A nanobody against acyl carrier protein

The surface that this nanobody covers on acyl carrier protein is mostly helical, with loops alongside, and it mixes hydrophobic side chains with polar and charged ones.

The target sequence was: MDELKQIFSSVTGMKVEDINDNISRDNNDDVWDSFAHLMLISEIEDKLKIKFTMEEVEGIRNFKQLNDIAAKKRG

The starting nanobody was: QVQLVESGGGLVQAGGSLRLSCAASGFTFPEPIMWWYRQAPGKEREWVAAIVSVNSSTWYADSVKGRFTISRDNAKNTVYLQMNSLKPEDTAVYYCNVLVRESPNYVVNYWGQGTQVTVSA

The predicted pose of the binder on its target:
């Protein structure tokens, strides 16, 4: 959980303490744009050793979804 | 100005292989995110493969997974699409696309002119 927030913070520039389940690509489109999203997924794959399908990449719209899917893939 | 030039298309028999190249200028790797798309006559353009330079993350459409491989050579500013076990349904114009961050709030796609791939039965 903390590791995911740290990766998210590093890619988006958002402070870790500001990251919560309500953060979304819609309400933070200045820092979580399409470029940042792909970089974020790539960094998560590298650091957490998990793989997302493109369907999952396209379907993740908020931090809750990101965290839930990543947790399922880690076991 | 960003310019993308695709090459390597051609006519090949089913089961054959081709290697497409997309040479980029006007920016330097490693930052760009590169895509291959394709468009068959009368069809919508569809995504084929993507690569992110930083971590070598790659993604493929289900229709090409296991047959196509995307790669890049940063020294040459070039991305490749190795296409194996080609099928007639792979016949299309293949386009290279680059997603570039031009400013903190501005991300843009650049497209090449495309290269024709024709797979005969």
């Amino acid at each position: 959980m903390d590791e995911l927030k740290q990766i998210f913070s590093s890619v988006t520039g958002m402070k870790v303490e500001d990251i919560n389940d309500n953060i979304s690509r819609d309400n933070n489109d200045d820092v979580w744009d399409s470029f940042a999203h792909l970089m974020l997924i790539s960094e998560i794959e590298d650091k957490l050793k998990i793989k997302f399908t493109m369907e999952e990449v396209e379907g993740i719209r908020n931090f809750k979804q990101l965290n839930d899917i990543a947790a399922k893939k880690r076991g | 100005q960003v310019q993308l030039v695709e090459s390597g298309g051609g006519l090949v028999q089913a089961g054959g292989s081709l290697r497409l190249s997309c040479a980029a200028s006007g920016f330097t790797f490693p930052e760009p995110i590169m895509w291959w798309y394709r468009q068959a006559p009368g069809k919508e353009r569809e995504w084929v493969a993507a690569i992110v330079s930083v971590n070598s993350s790659t993604w493929y459409a289900d229709s090409v997974k296991g047959r196509f491989t995307i790669s890049r050579d940063n020294a040459k500013n070039t991305v490749y699409l190795q296409m194996n076990s080609l099928k007639p349904e792979d016949t299309a114009v293949y386009y290279c696309n680059v997603l570039v961050r031009e400013s903190p709030n501005y991300v843009v796609n650049y497209w090449g002119q495309g290269t024709q791939v024709t797979v005969s039965a």

Residues are numbered sequentially along each chain, without an antibody scheme. All structures and rankings were computed, and none was confirmed by experiment.

The first mutant, p.Glu31Ala + p.Asn109Glu, ranked better than the start and became the current lead. The starting nanobody had no reliable placement on the target, and neither Ala31 in its CDR1 nor Glu109 in its CDR3 made steady contact afterwards, so the contacts did not explain the gain.

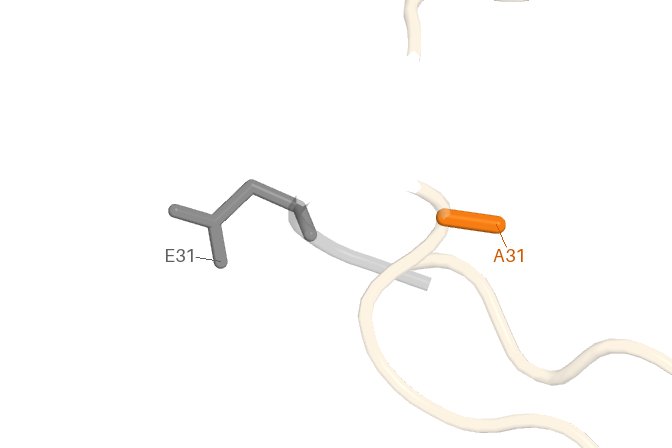
The p.Glu31Ala site, with the old binder laid onto the new pose, the old side chain gray and the new orange; target residues, blue elsewhere, are too distant to draw. Throughout, dashed lines are the polar contacts of just the one model drawn; the text goes by what most predictions agree on, which may be fewer bonds.

Next, p.Pro32Phe + p.Arg101Leu ranked far worse and left the pose uncertain. The binder's Pro32 and Arg101 had both rested against target Phe35, and Arg101 had formed a salt bridge with target Asp33. Leucine cannot keep that charge pair, although a bulky ring at 32 may also have hurt.

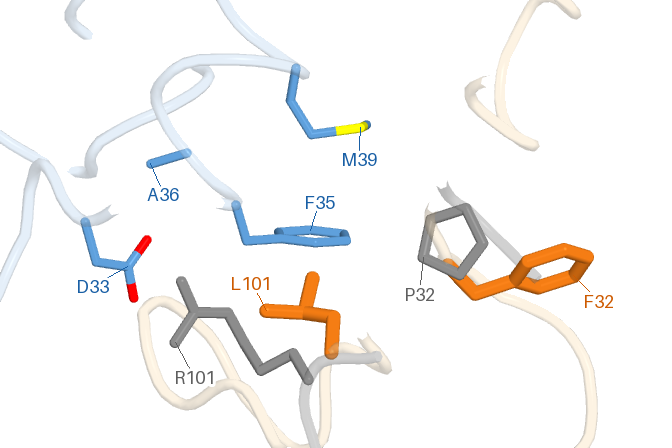
The p.Arg101Leu and p.Pro32Phe sites, with target Asp33, Phe35, Ala36 and Met39.

The mutant p.Trp35Met + p.Arg101Tyr ranked far worse, with no dependable pose. The binder's Trp35 had lain against target Leu38 and Met54. Methionine offers less surface there, and tyrosine lacks the charge for the salt bridge; either could have mattered.

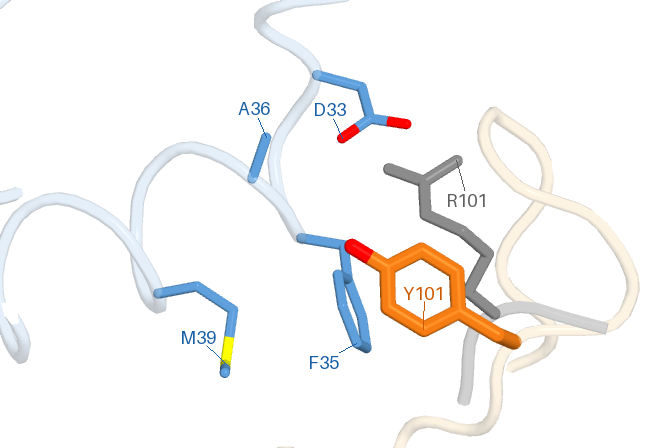
The p.Arg101Tyr replacement laid onto the earlier pose, with target Asp33, Phe35, Ala36 and Met39.

With p.Pro32Gly + p.Leu99Trp + p.Val100Ile, the design ranked far better, and all three replacements were kept. In CDR3, Leu99 had reached only target Phe35, whereas Trp99 covered target Ser34, Phe35 and Leu38. Gly32 now only grazed Phe35, as did Ile100 and the valine before it, and binder Ser57 lost a hydrogen bond to target Ser42. The broad indole ring plausibly buried more hydrophobic surface, but it was not tested alone.

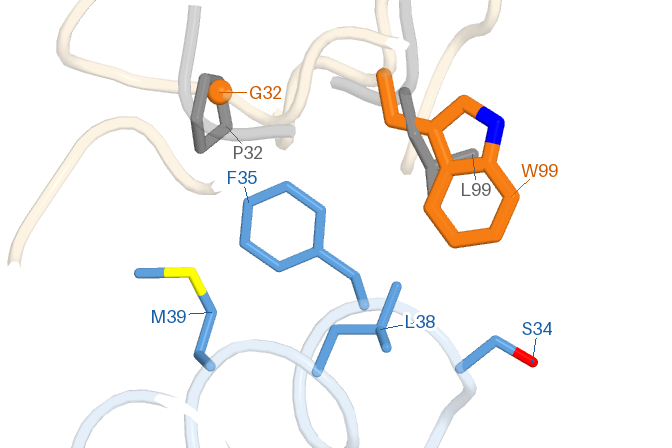
The p.Leu99Trp and p.Pro32Gly sites, with target Ser34, Phe35, Leu38 and Met39.

The pair p.Trp59Tyr + p.Val107Tyr ranked far worse and could not be placed reliably. Trp59 in CDR2 had nestled among target Leu38, Ile41, Thr53, Met54 and Val57 while hydrogen bonding to the backbone of Phe52. Tyrosine may have been unable to do both jobs, or too large where binder Val107 had met target Phe35.

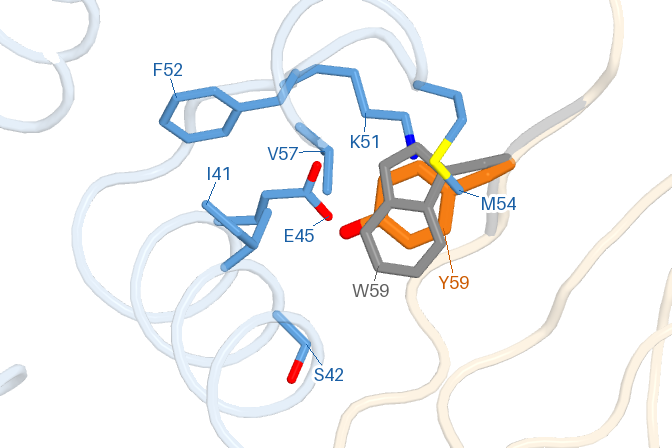
The p.Trp59Tyr replacement laid onto the earlier pose, with target residues including Ile41, Phe52, Met54 and Val57.

Then p.Ser53Val + p.Asn55Gly ranked better and became the current lead. Binder position 53 made no steady contact before or after, and Gly55 only brushed target Ser42 and Asp46, much as asparagine had. Nearby, however, binder Ser56 gained a hydrogen bond to Asp46, and Ser57 regained its bond to Ser42. Glycine's backbone freedom may have let CDR2 settle against the helix.

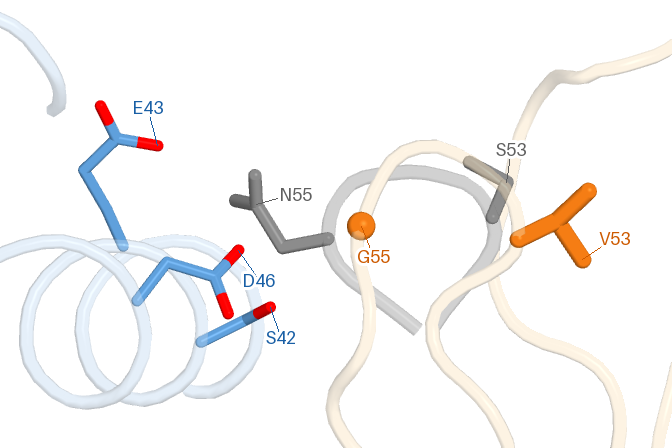
The p.Asn55Gly and p.Ser53Val sites, with target Ser42, Glu43 and Asp46.

The mutant p.Gly32Gln + p.Ile33Val + p.Val54Thr ranked far worse. Gln32 made fuller contact with target Phe35, but shortening binder Ile33 gave up target Leu38 and Met39; position 54 still skimmed Met39. The pose shifted, and binder Thr58 lost its backbone hydrogen bond to target Lys51. Reshaping CDR1 may have moved the whole interface.

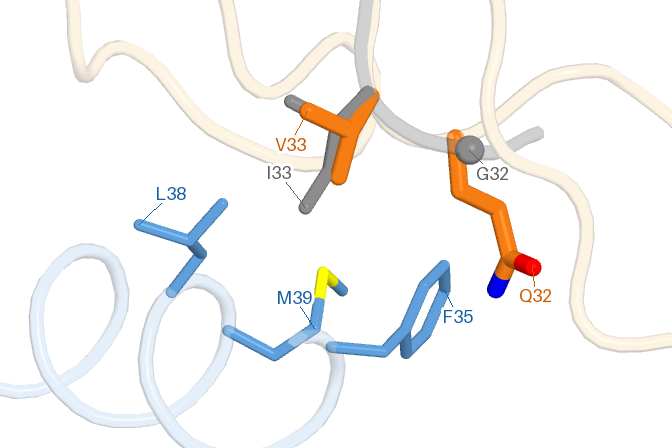
The p.Ile33Val and p.Gly32Gln sites, with target Phe35, Leu38 and Met39.

In CDR2, p.Gly55Asn + p.Ser57Thr ranked far worse. Both new residues hydrogen bonded to target Ser42, but position 57 lost its bond to target Glu45. Binder Ser56, Thr58 and Trp59 also lost their bonds to target Asp46, Lys51 and Phe52, respectively, suggesting that the loop no longer fitted as well.

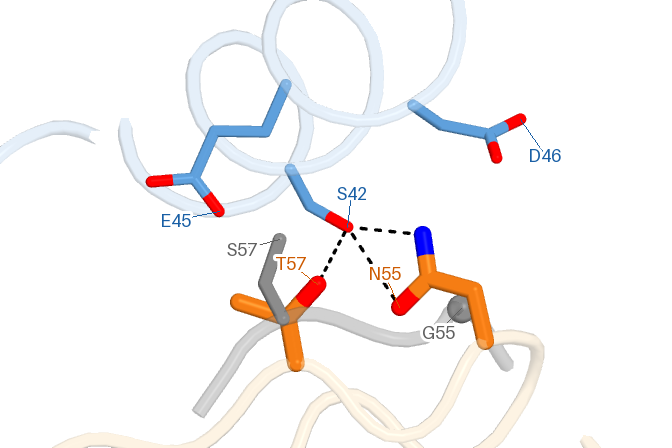
The p.Ser57Thr and p.Gly55Asn sites, with target Ser42, Glu45 and Asp46.

The combination p.Gly32Ala + p.Trp99Glu ranked worse. Ala32, like glycine, hardly reached target Phe35. Glu99 kept Phe35 but lost target Ser34 and Leu38, and binder Trp59 lost contact with target Val57. A carboxylate was probably a poor cover for this hydrophobic patch.

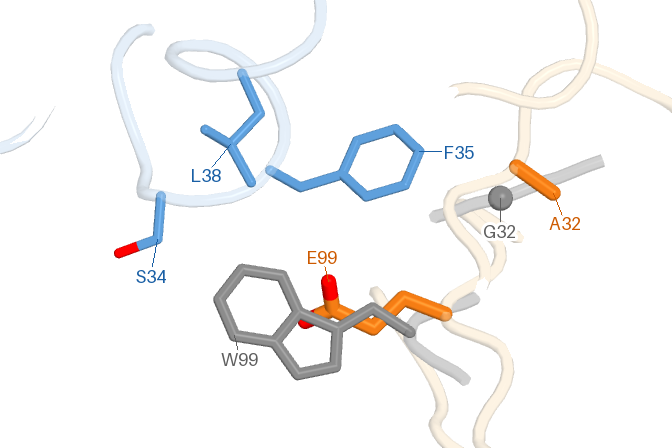
The p.Trp99Glu and p.Gly32Ala sites, with target Ser34, Phe35 and Leu38.

After that, p.Thr58Gln + p.Trp59Glu ranked far worse, without a trustworthy pose. Binder Thr58 had bonded to target Lys51 through the backbone, which glutamine could in principle preserve. Putting a charge into the hydrophobic seat of Trp59 therefore seemed the likelier cause.

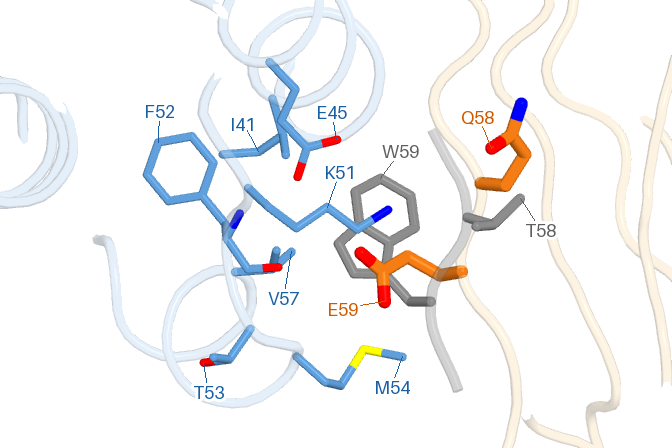
The p.Trp59Glu and p.Thr58Gln sites, with target residues including Ile41, Lys51, Phe52, Met54 and Val57.

The mutant p.Ile33Asn + p.Ser56Ile ranked far worse, and its placement became doubtful. It put a polar amide where binder Ile33 had met target Phe35, Leu38 and Met39, and removed the hydroxyl from binder Ser56, the partner of target Asp46. Both replacements appeared to mismatch the surface opposite them.

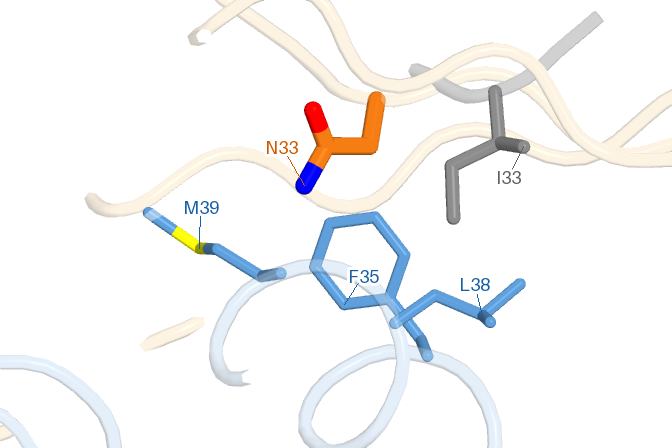
The p.Ile33Asn site, with target Phe35, Leu38 and Met39.

With p.Ser56His + p.Ser57Asp + p.Arg101Tyr, the design ranked far worse and had no convincing pose. The binder's two serines had bonded to target Ser42, Glu45 and Asp46. Aspartate may have been repelled by those acids, histidine may have crowded them, and the arginine that paired with target Asp33 was gone.

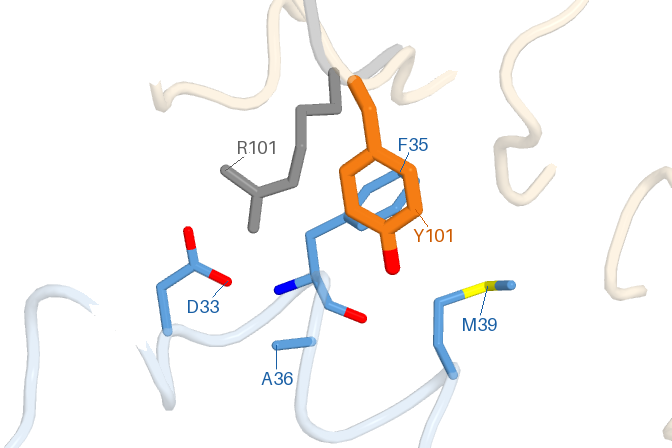
The p.Arg101Tyr replacement laid onto the earlier pose, beside target Asp33, Phe35, Ala36 and Met39.

The mutant p.Pro30Arg + p.Val54Ile + p.Asn105Thr ranked better and took over as the current lead. Binder position 30 still made no steady contact, Ile54 skimmed target Met39 as valine had, and position 105 lost a marginal contact with target Asp30. These contacts left the improvement unexplained.

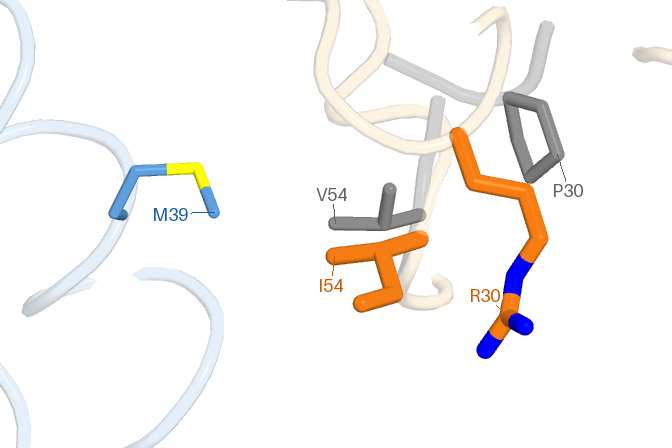
The p.Val54Ile and p.Pro30Arg sites, with target Met39.

Next, p.Ser57Tyr + p.Trp99Val ranked far worse, leaving no reliable pose. Tyrosine was probably too bulky where binder Ser57 had bonded to target Ser42 and Glu45, and valine may have been too small to span target Ser34, Phe35 and Leu38.

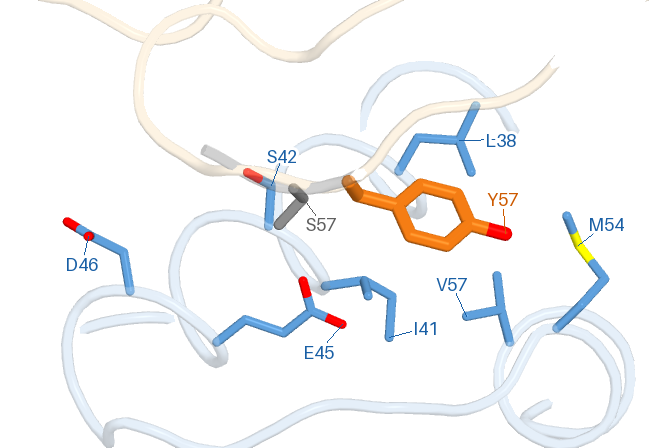
The p.Ser57Tyr site, with target residues including Ile41, Ser42, Glu45 and Asp46.

The pair p.Val52Leu + p.Val107Leu ranked far worse and could not be positioned with confidence. Binder Val52 had sat against target Met39 and Ser42, and binder Val107 against target Phe35. Leucine is also hydrophobic, but longer and differently branched, so shape probably mattered at one or both sites.

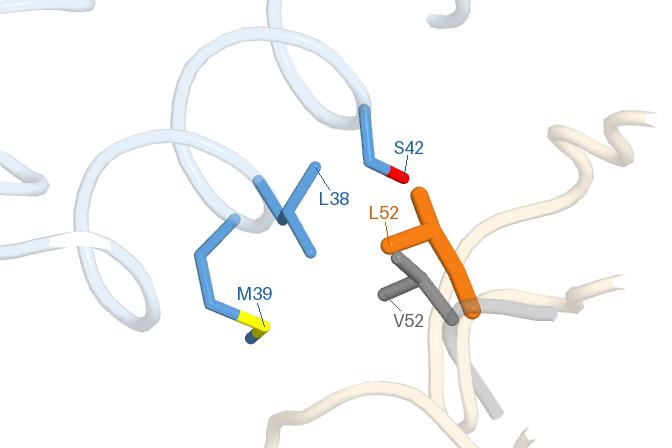
The p.Val52Leu replacement laid onto the earlier pose, with target Leu38, Met39 and Ser42.

The mutant p.Ala31Glu + p.Trp99Glu ranked far worse. Ala31 had by now been grazing target Phe35; Glu31 instead lay against target Met39, while Glu99 again gave up target Ser34 and Leu38. Binder Val52 lost Met39, and binder Trp59 lost target Ile41 and its bond to Phe52. The added acids seemed to disturb even CDR2.

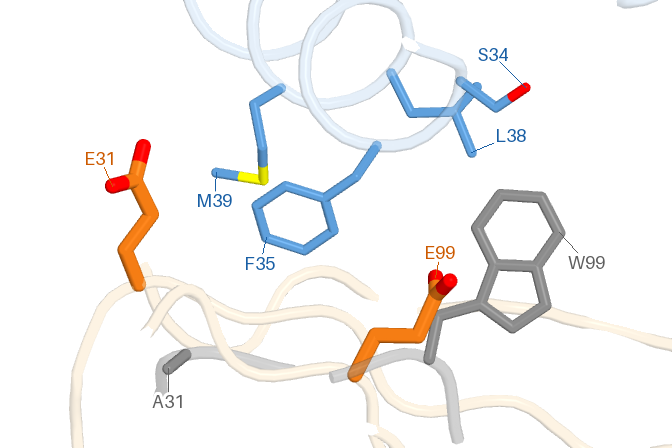
The p.Trp99Glu and p.Ala31Glu sites, with target Ser34, Phe35, Leu38 and Met39.

The combination p.Gly55Asp + p.Arg101Ser ranked far worse, with an uncertain pose. Binder Gly55 had lain near target Ser42 and Asp46, where another acid could be repelled. Serine at 101 could not replace the salt bridge to target Asp33 and offered little surface to Phe35.

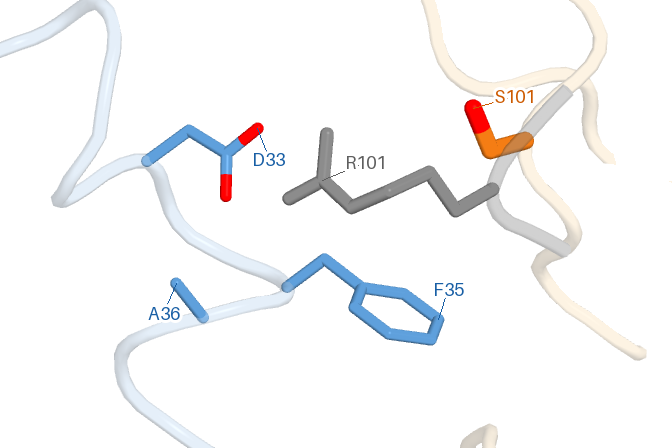
The p.Arg101Ser replacement laid onto the earlier pose, with target Asp33, Phe35 and Ala36.

The best design overall carried p.Pro30Arg + p.Glu31Ala + p.Pro32Gly + p.Ser53Val + p.Val54Ile + p.Asn55Gly + p.Leu99Trp + p.Val100Ile + p.Asn105Thr + p.Asn109Glu. It ranked far better than the start, and its interface was predicted with confidence.

Its sequence was: QVQLVESGGGLVQAGGSLRLSCAASGFTFRAGIMWWYRQAPGKEREWVAAIVVIGSSTWYADSVKGRFTISRDNAKNTVYLQMNSLKPEDTAVYYCNVWIRESPTYVVEYWGQGTQVTVSA

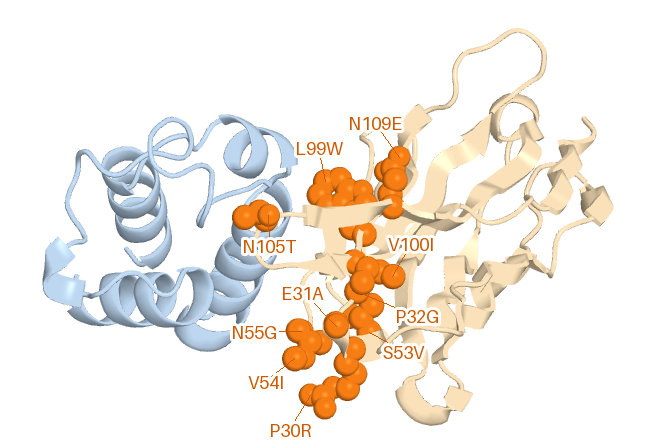
The whole final complex, with the target pale blue, the binder pale orange and the side chains that differ from the start as orange spheres.

The predictions favored a binder that covered the target's Phe35, Leu38 and Met39 with closely fitting hydrophobic side chains: Ile33, Trp35, Val52, Trp99 and Val107. Beside these, binder Trp59 joined broad packing to a hydrogen bond with the target backbone, and framework Trp47 met target Met54. Around that core, they favored a positive Arg101 opposite target Asp33, small hydroxyl side chains at 56 and 57 for target Ser42, Glu45 and Asp46, and a backbone bond from Thr58 to target Lys51. Glycine at binder positions 32 and 55 accompanied improvements.

They disfavored acids at binder positions 59 and 99 or facing the target's Glu45 and Asp46, loss of the arginine at 101, smaller or polar residues at 33, and added bulk at 52, 56, 57 or 107. Because replacements always came in groups, each of these single-position preferences remained an inference.